Side-chain swaps in a minibinder against a phage terminase subunit

The target is the P27 family phage terminase small subunit.

Target sequence: MRKLSKKAQIKHDLLQQLEVNNLYGMHYVDLVDDYMTMVDVKNKLAREIKKKGPMIEWQNSESQKGTKANPATKEFRETNKRMTELLKMLGLKEPVIEEGTEDDDI

Starting binder sequence: SEKYKGMTPLETLLAILENTQSYIKFKRTYTGSYLQDVLKAAEKALKDGEITKAEFEAEKAEILREMKMYDEMYARMLEIVNPQVDAARKLLQ

Modelled complex:
């Protein structure tokens, strides 16, 4: 059997958990879609952090400069938090992904 | 079960029918989405050179056949269940 993409494995793991828990309403499926949107957001933030680093330099003037956290780092942590809260609200466990699955390109 | 406690027989029937309807709609969506992702994986395997075009076309044909078969199966189930839900709702009006 051919291995599904990482995102597809996440989506179908969560949908299978909905089925096992007898959560058939379309609003549950919509919430899984929301989770998948946050996966996309998280992946984009991870790429920005990889490109620019977790700390970035700033300079407003010759005397006002320094290093600050990349704003995407905070947004990445907040996205992870919201994803975990959504799973908890639905009573679902972290999705299981087959070992060796490559990250999806966006 | 405890889920139906305190309900009249007709209310219980409607709840069972609505739950069945919801399940069929859920399975139709889930199965379709799954098979679409299986097709995407086959497309990637062709692009990556893991399978030949002939192997891909055979696999694609089978996936499309399964997609049609399951979608039609769930559609036929809904043709049966939908009028039953409608009838039970009218009786409760």
């Amino acid at each position: 059997m051919r291995k599904l993409s990482k995102k597809a494995q996440i989506k179908h793991d969560l949908l299978q958990q909905l089925e096992v828990n007898n959560l058939y309403g379309m609003h549950y499926v919509d919430l899984v879609d929301d989770y998948m949107t946050m996966v996309d957001v998280k992946n984009k933030l991870a790429r920005e952090i990889k490109k620019k680093g977790p700390m970035i330099e700033w300079q407003n003037s010759e005397s006002q400069k320094g290093t600050k956290a990349n704003p995407a780092t905070k947004e990445f942590r907040e996205t992870n938090k919201r994803m975990t809260e959504l799973l908890k609200m639905l009573g679902l466990k972290e999705p299981v992904i087959e070992e060796g699955t490559e990250d999806d390109d966006i | 079960s405890e889920k139906y406690k305190g309900m009249t027989p007709l209310e219980t029937l409607l709840a069972i029918l609505e739950n069945t309807q919801s399940y069929i709609k859920f399975k139709r969506t889930y199965t379709g989405s799954y098979l679409q992702d299986v097709l995407k994986a086959a497309e990637k395997a062709l692009k990556d050179g893991e399978i030949t075009k002939a192997e891909f076309e055979a696999e694609k044909a089978e996936i499309l056949r399964e997609m049609k078969m399951y979608d039609e199966m769930y559609a036929r189930m809904l043709e049966i269940v939908n009028p039953q839900v409608d009838a039970a709702r009218k009786l409760l009006q």

Every structure and outcome here is a computed prediction, and none is a laboratory measurement.

Which direction does binding move with Tyr23Phe/Phe26Val/Ile51Asp in the starting binder?

Prediction: Downward. In the starting design, Tyr23 on the binder's first helix rests against target Tyr24, while nearby Phe26 lies against target Leu18, Glu19, Tyr24 and Val29. Ile51, in a binder loop, touches target Arg2. The swaps remove a hydroxyl, shrink a ring to a short branch and replace a hydrophobic side chain with an acid. The variant cannot be placed reliably on the target. Lost hydrophobic contact is a plausible cause, though no single swap can be blamed. The starting design stays.

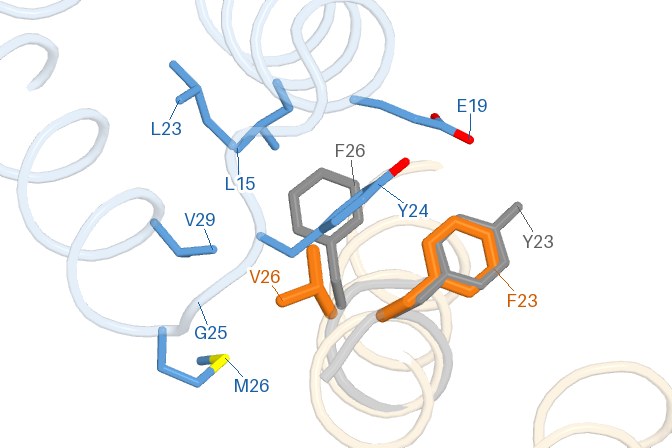
Phe26Val and Tyr23Phe are shown near target Glu19, Tyr24 and Val29, with old side chains in gray, new ones in orange and target residues in blue. Each close-up shows one of several predicted models, with close polar atoms joined by dashes; some don't hold up in repeat predictions, and the text doesn't count them.

Would Tyr34His/Ala42Glu/Ala45Tyr make the binder better?

Prediction: Probably not; it looks far worse than the starting design. Farther along the first helix, binder Tyr34 lies against target Leu4 and His12. Binder Ala45 meets target Arg2, which Ala42 only grazes. Histidine offers a smaller, more polar ring, and larger replacements for the alanines could crowd the arginine. These remain guesses, because the variant has no dependable pose. It is set aside.

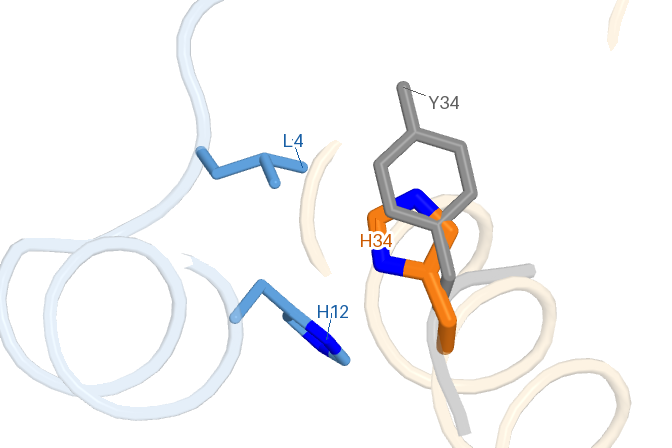
Tyr34His is shown beside target Leu4 and His12.

What does Ser22Met/Tyr34Ser/Asp37Tyr do to binding?

Prediction: It weakens binding sharply. Asp37, on the binder's first helix, starts out touching target Ala8, with a salt bridge to target Lys11 and a hydrogen bond to target His12. Tyrosine cannot supply its negative charge. The variant also loses the ring of binder Tyr34 and lengthens Ser22, which only brushes target Tyr24. No clear binding arrangement emerges, the effects cannot be separated, and the swaps are dropped.

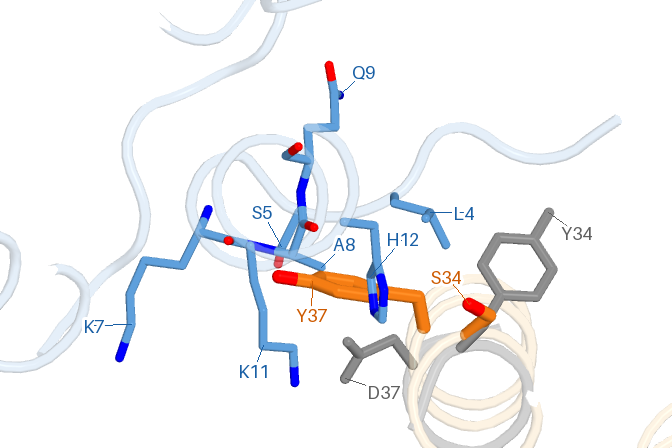
Asp37Tyr and Tyr34Ser appear with target Leu4, Ala8, Lys11 and His12.

Which way does binding move with Ser22Ile/Ile51Trp/Glu59Tyr?

Prediction: Steeply downward. In the starting design, target Arg2 touches binder Ile51 and forms a salt bridge with Glu59 on the binder's second helix. The swaps put bulky rings at both positions and a branched hydrophobic group at binder position 22. Removing the arginine's charge partner may contribute, but the variant's placement is too uncertain to tell. None of these swaps is kept.

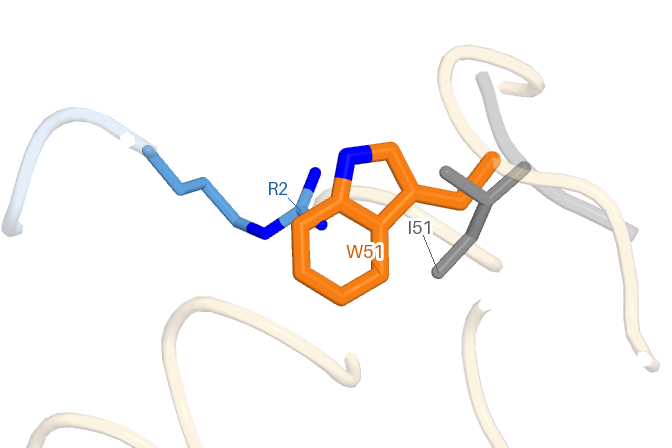
Ile51Trp is drawn with target Arg2.

Would Tyr34Phe alone improve the binder?

Prediction: Probably not; it looks much worse. Phenylalanine retains the ring that meets target Leu4 and His12 and gives up only the hydroxyl, yet the binder no longer has a convincing position on the target. This suggests that the hydroxyl matters, although the tyrosine shows no hydrogen bond to the target and its contacts do not explain so large a drop. Tyr34 stays.

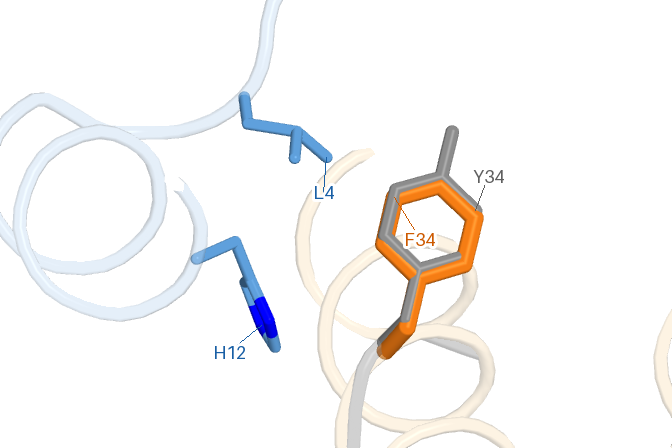
Tyr34Phe is shown with target Leu4 and His12.

What does Phe26Leu do to binding?

Prediction: It weakens binding greatly. Binder Phe26 covers the largely hydrophobic patch formed by target Leu18, Glu19, Tyr24 and Val29. Leucine is also hydrophobic, but it is smaller and has no flat face, and the variant yields no trustworthy pose. Together with the earlier variant carrying valine here, this suggests that the patch suits the reach and shape of a phenyl ring. Phe26 stays.

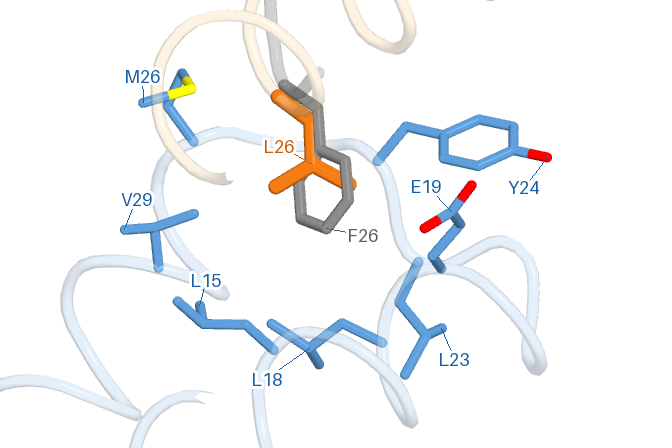
Phe26Leu appears among target Leu18, Glu19, Tyr24 and Val29.

Which direction does binding move with Lys27Tyr?

Prediction: Downward, by a wide margin. Lys27, on the binder's first helix, lies along target Glu19 and forms a salt bridge with it. Tyrosine replaces that flexible, positive side chain with a stiff, neutral ring, and the modelled complex becomes unreliable. The missing charge pair is a likely reason, perhaps along with the added bulk. The starting design remains the best design so far.

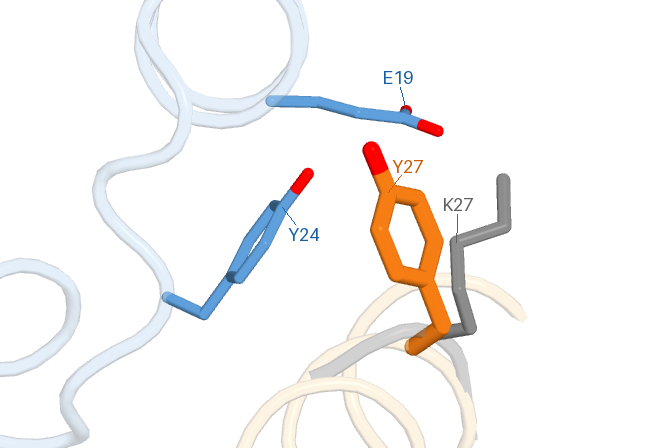
Lys27Tyr is shown with target Glu19 and Tyr24.

Would Val38Gln make the binder better?

Prediction: Probably, yes. Val38, on the binder's first helix, scarcely reaches target Leu4. The longer glutamine settles against that leucine and makes a hydrogen bond to the backbone of target Arg2. Reach combined with a polar tip seems to suit this target loop, where backbone groups are available for bonding. Elsewhere, binder Tyr34 gains contact with target Met1, and target Arg2 gains packing against binder Glu59 while losing it against Ala45. Val38Gln is carried forward, making this the best design so far.

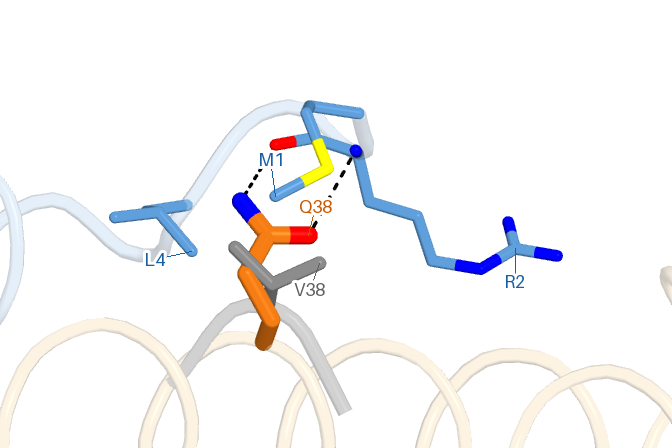
Val38Gln is drawn with target Met1, Arg2 and Leu4.

What does Ser22Ala do to binding?

Prediction: It weakens binding. In the best design so far, binder Ser22 sits against target Tyr24, whereas alanine only skims target Met26 and the binder shifts position. Binder Asn19 gains a hydrogen bond to the backbone of target Met26, and binder Tyr23 now meets target Gly25 and Val29. However, Tyr23 loses a hydrogen bond to target Glu19, and binder Phe26 loses contact with target Leu18 and Glu19. The losses appear to outweigh the gains, and Ser22 stays.

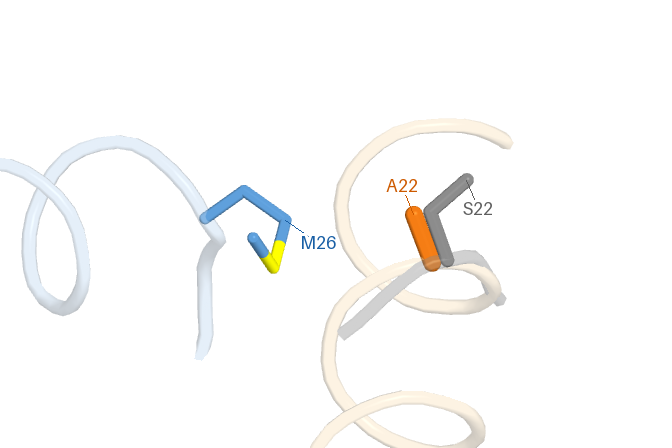
Ser22Ala is shown near target Met26.

Which way does binding move with Phe26Arg/Gln38Val/Ala41Asp?

Prediction: Far downward. The variant puts a charge where binder Phe26 meets the hydrophobic patch, removes the glutamine that bonds to the target backbone, and replaces the small binder Ala41 beside target Arg2. An aspartate might seem a natural partner for arginine, but there is no credible pose in which to check for that pairing. Earlier single swaps at positions 26 and 38 already suggest reasons for the drop, so Ala41Asp cannot be judged. The variant is discarded.

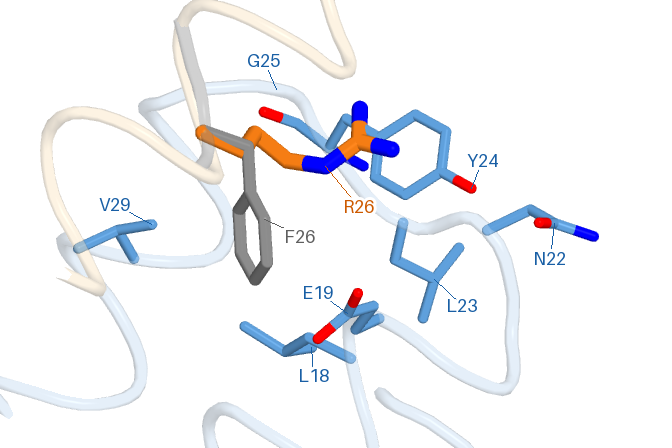
Phe26Arg appears with target Leu18, Glu19, Tyr24 and Val29.

Would Asn82Thr make the binder better?

Prediction: Probably not; it looks unchanged. Position 82 lies on the binder's second helix, where neither asparagine nor threonine keeps up any contact with the target. That presumably explains the flat result. The swap is not kept.

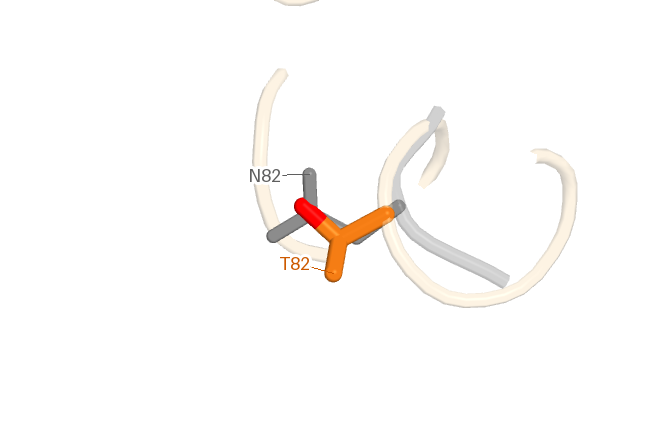
Asn82Thr is shown with no target residue near enough to draw.

What does Lys27Gln do to binding?

Prediction: It weakens binding. Glutamine still reaches target Glu19, but offers a neutral hydrogen bond in place of the lysine's salt bridge and packing. Binder Tyr23 also loses its hydrogen bond to that glutamate. Since both neutral replacements fare worse, the positive charge probably matters here. Lys27 stays.

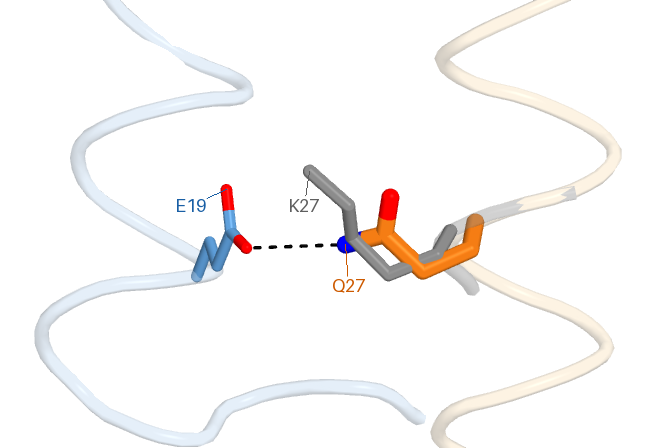
Lys27Gln is drawn beside target Glu19.

Which direction does binding move with Phe26Trp/Tyr30Thr/Ser33Asn?

Prediction: Sharply downward. In the best design so far, Tyr30 on the binder's first helix lies against target Leu15 and Gln16 and hydrogen bonds to the backbone of target His12. Binder Ser33 hydrogen bonds to target Lys11. The variant changes both and enlarges the ring at position 26, leaving its place on the target unresolved. Tryptophan may overfill the hydrophobic patch, but these simultaneous swaps cannot be judged separately. The variant is dropped.

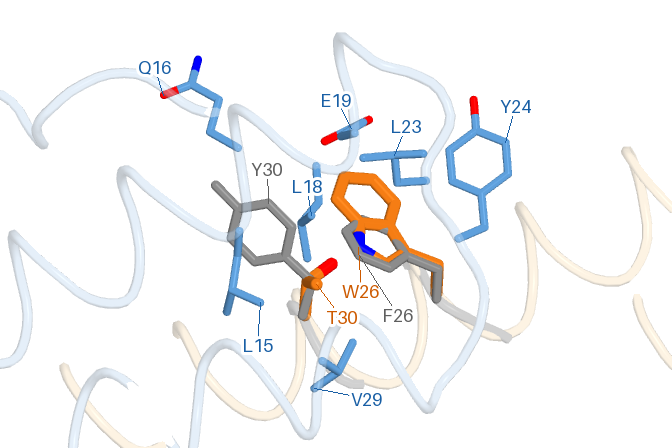
Phe26Trp and Tyr30Thr are shown with target Leu15, Gln16, Leu18, Glu19, Tyr24 and Val29.

Would Asn19Glu improve the binder?

Prediction: Probably not; it looks about the same. At position 19 of the binder's first helix, asparagine and glutamate both lean on target Tyr24, and the new charge finds no salt bridge to the target. Binder Glu59 loses its packing against target Arg2 at no evident net cost. The best design so far still carries only Val38Gln.

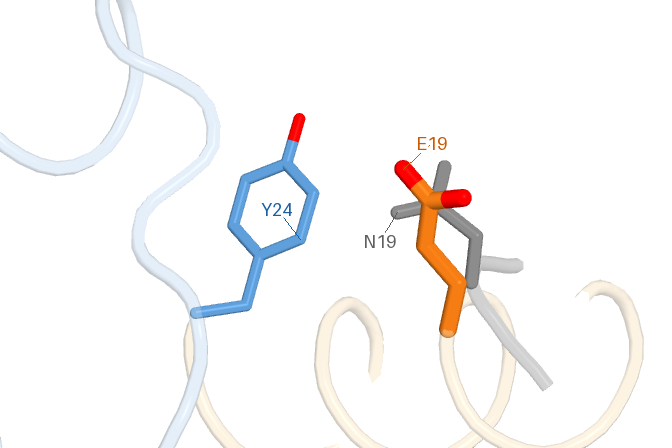
Asn19Glu appears next to target Tyr24.

What does Asn19Glu/Tyr30Thr/Arg76Ala do to binding?

Prediction: It strengthens binding. Binder Thr30 keeps contact with target Leu15 but gives up the tyrosine's contact with target Gln16 and its bond to the backbone of target His12. Binder Glu19 stays against target Tyr24, and position 76, on the second helix, has no lasting target contact before or after. Binder Thr29 now meets target Met26, while target Arg2 regains packing against binder Ala45 and loses it against Glu59.

A smaller residue at position 30 may let the helix sit more comfortably. Still, only Asn19Glu has been tried alone, with little effect, so the credit belongs to the combination. All three swaps join Val38Gln in the best design so far.

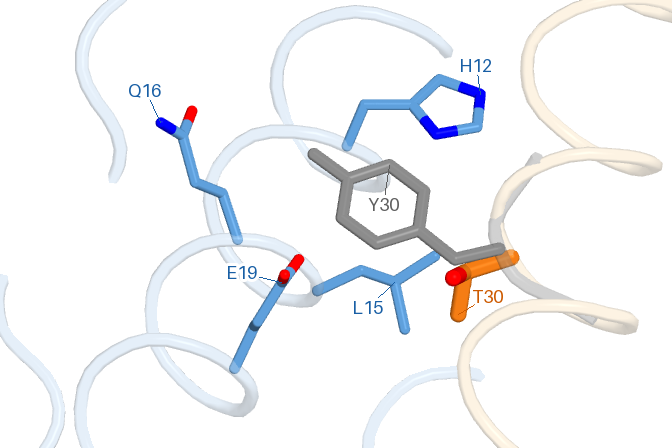
Tyr30Thr is drawn with target His12, Leu15, Gln16 and Glu19.

Which way does binding move with Thr29Val?

Prediction: Nowhere; it stays flat. Thr29, on the binder's first helix, rests on target Met26. Valine has nearly the same shape, with a methyl in place of the hydroxyl, and makes only glancing contact with target Met26 and Val29. The hydroxyl therefore seems dispensable, but the swap brings no clear gain and is not kept.

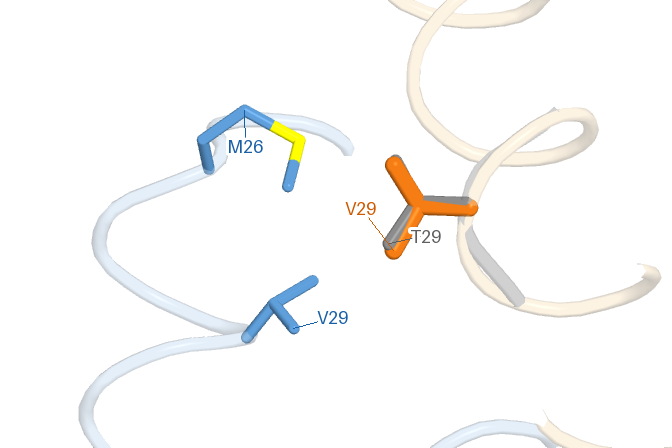
Thr29Val is shown near target Met26 and Val29.

Would Lys25Arg/Thr29Val/Leu91Ala make the binder better?

Prediction: Probably not; it looks unchanged. Lysine and arginine at binder position 25 both just graze target Met26, and the new valine again brushes target Met26 and Val29. Position 91, on the binder's second helix, makes no consistent target contact either way. Binder Phe26 gains contact with target Met26, while binder Tyr23 loses its hydrogen bond to target Glu19 and binder Ala45 its packing against target Arg2. These changes may roughly cancel, and the swaps are left out.

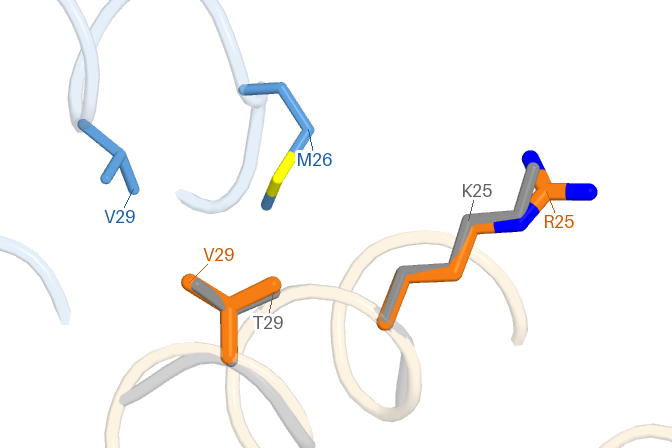
Thr29Val and Lys25Arg appear with target Met26 and Val29.

The best design overall carries Asn19Glu/Tyr30Thr/Val38Gln/Arg76Ala. It is predicted to bind far better than the starting design, and its interface is modelled with confidence.

Final binder sequence: SEKYKGMTPLETLLAILEETQSYIKFKRTTTGSYLQDQLKAAEKALKDGEITKAEFEAEKAEILREMKMYDEMYAAMLEIVNPQVDAARKLLQ

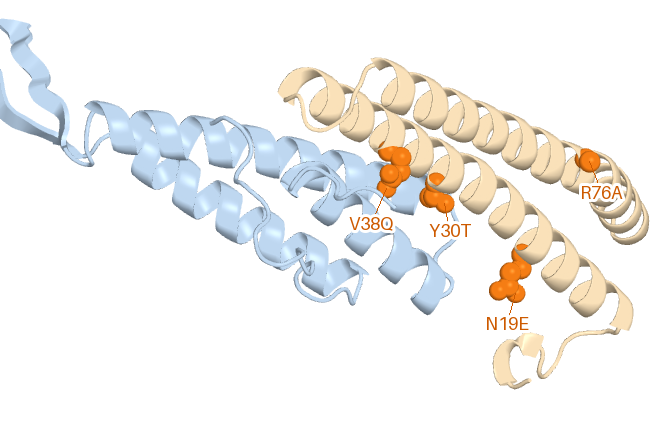
The whole final complex shows the target in pale blue and the binder in pale orange, with the side chains changed by Asn19Glu/Tyr30Thr/Val38Gln/Arg76Ala as orange spheres.

Against this target, the predictions favor a binder whose first helix carries most of the interface. They favor phenylalanine at binder position 26, against target Leu18, Glu19, Tyr24 and Val29, supported by binder Ser22 and Tyr23 and by a positive Lys27 paired with target Glu19. In the middle of the helix, a compact threonine at position 30 suffices against target Leu15, at least alongside its companion swaps. Binder Ser33 and Asp37 provide polar and negative partners for target Lys11, though neither is tested alone. Binder position 34 does best as tyrosine, hydroxyl included, against target Leu4 and His12.

At the target's N-terminal loop, the predictions favor a glutamine at binder position 38, long enough to touch target Met1 and Leu4 and bond to the backbone of target Arg2. The best design surrounds that arginine with the binder's small Ala41 and Ala45 and acidic Glu59, although replacements there are tested only in combinations. The swaps tried at binder positions 25, 29, 82 and 91 make little predicted difference. The predictions argue against replacing binder Phe26, neutralizing Lys27 or removing the hydroxyl of Ser22 or Tyr34, and more tentatively against losing binder Asp37 or crowding target Arg2 with large rings.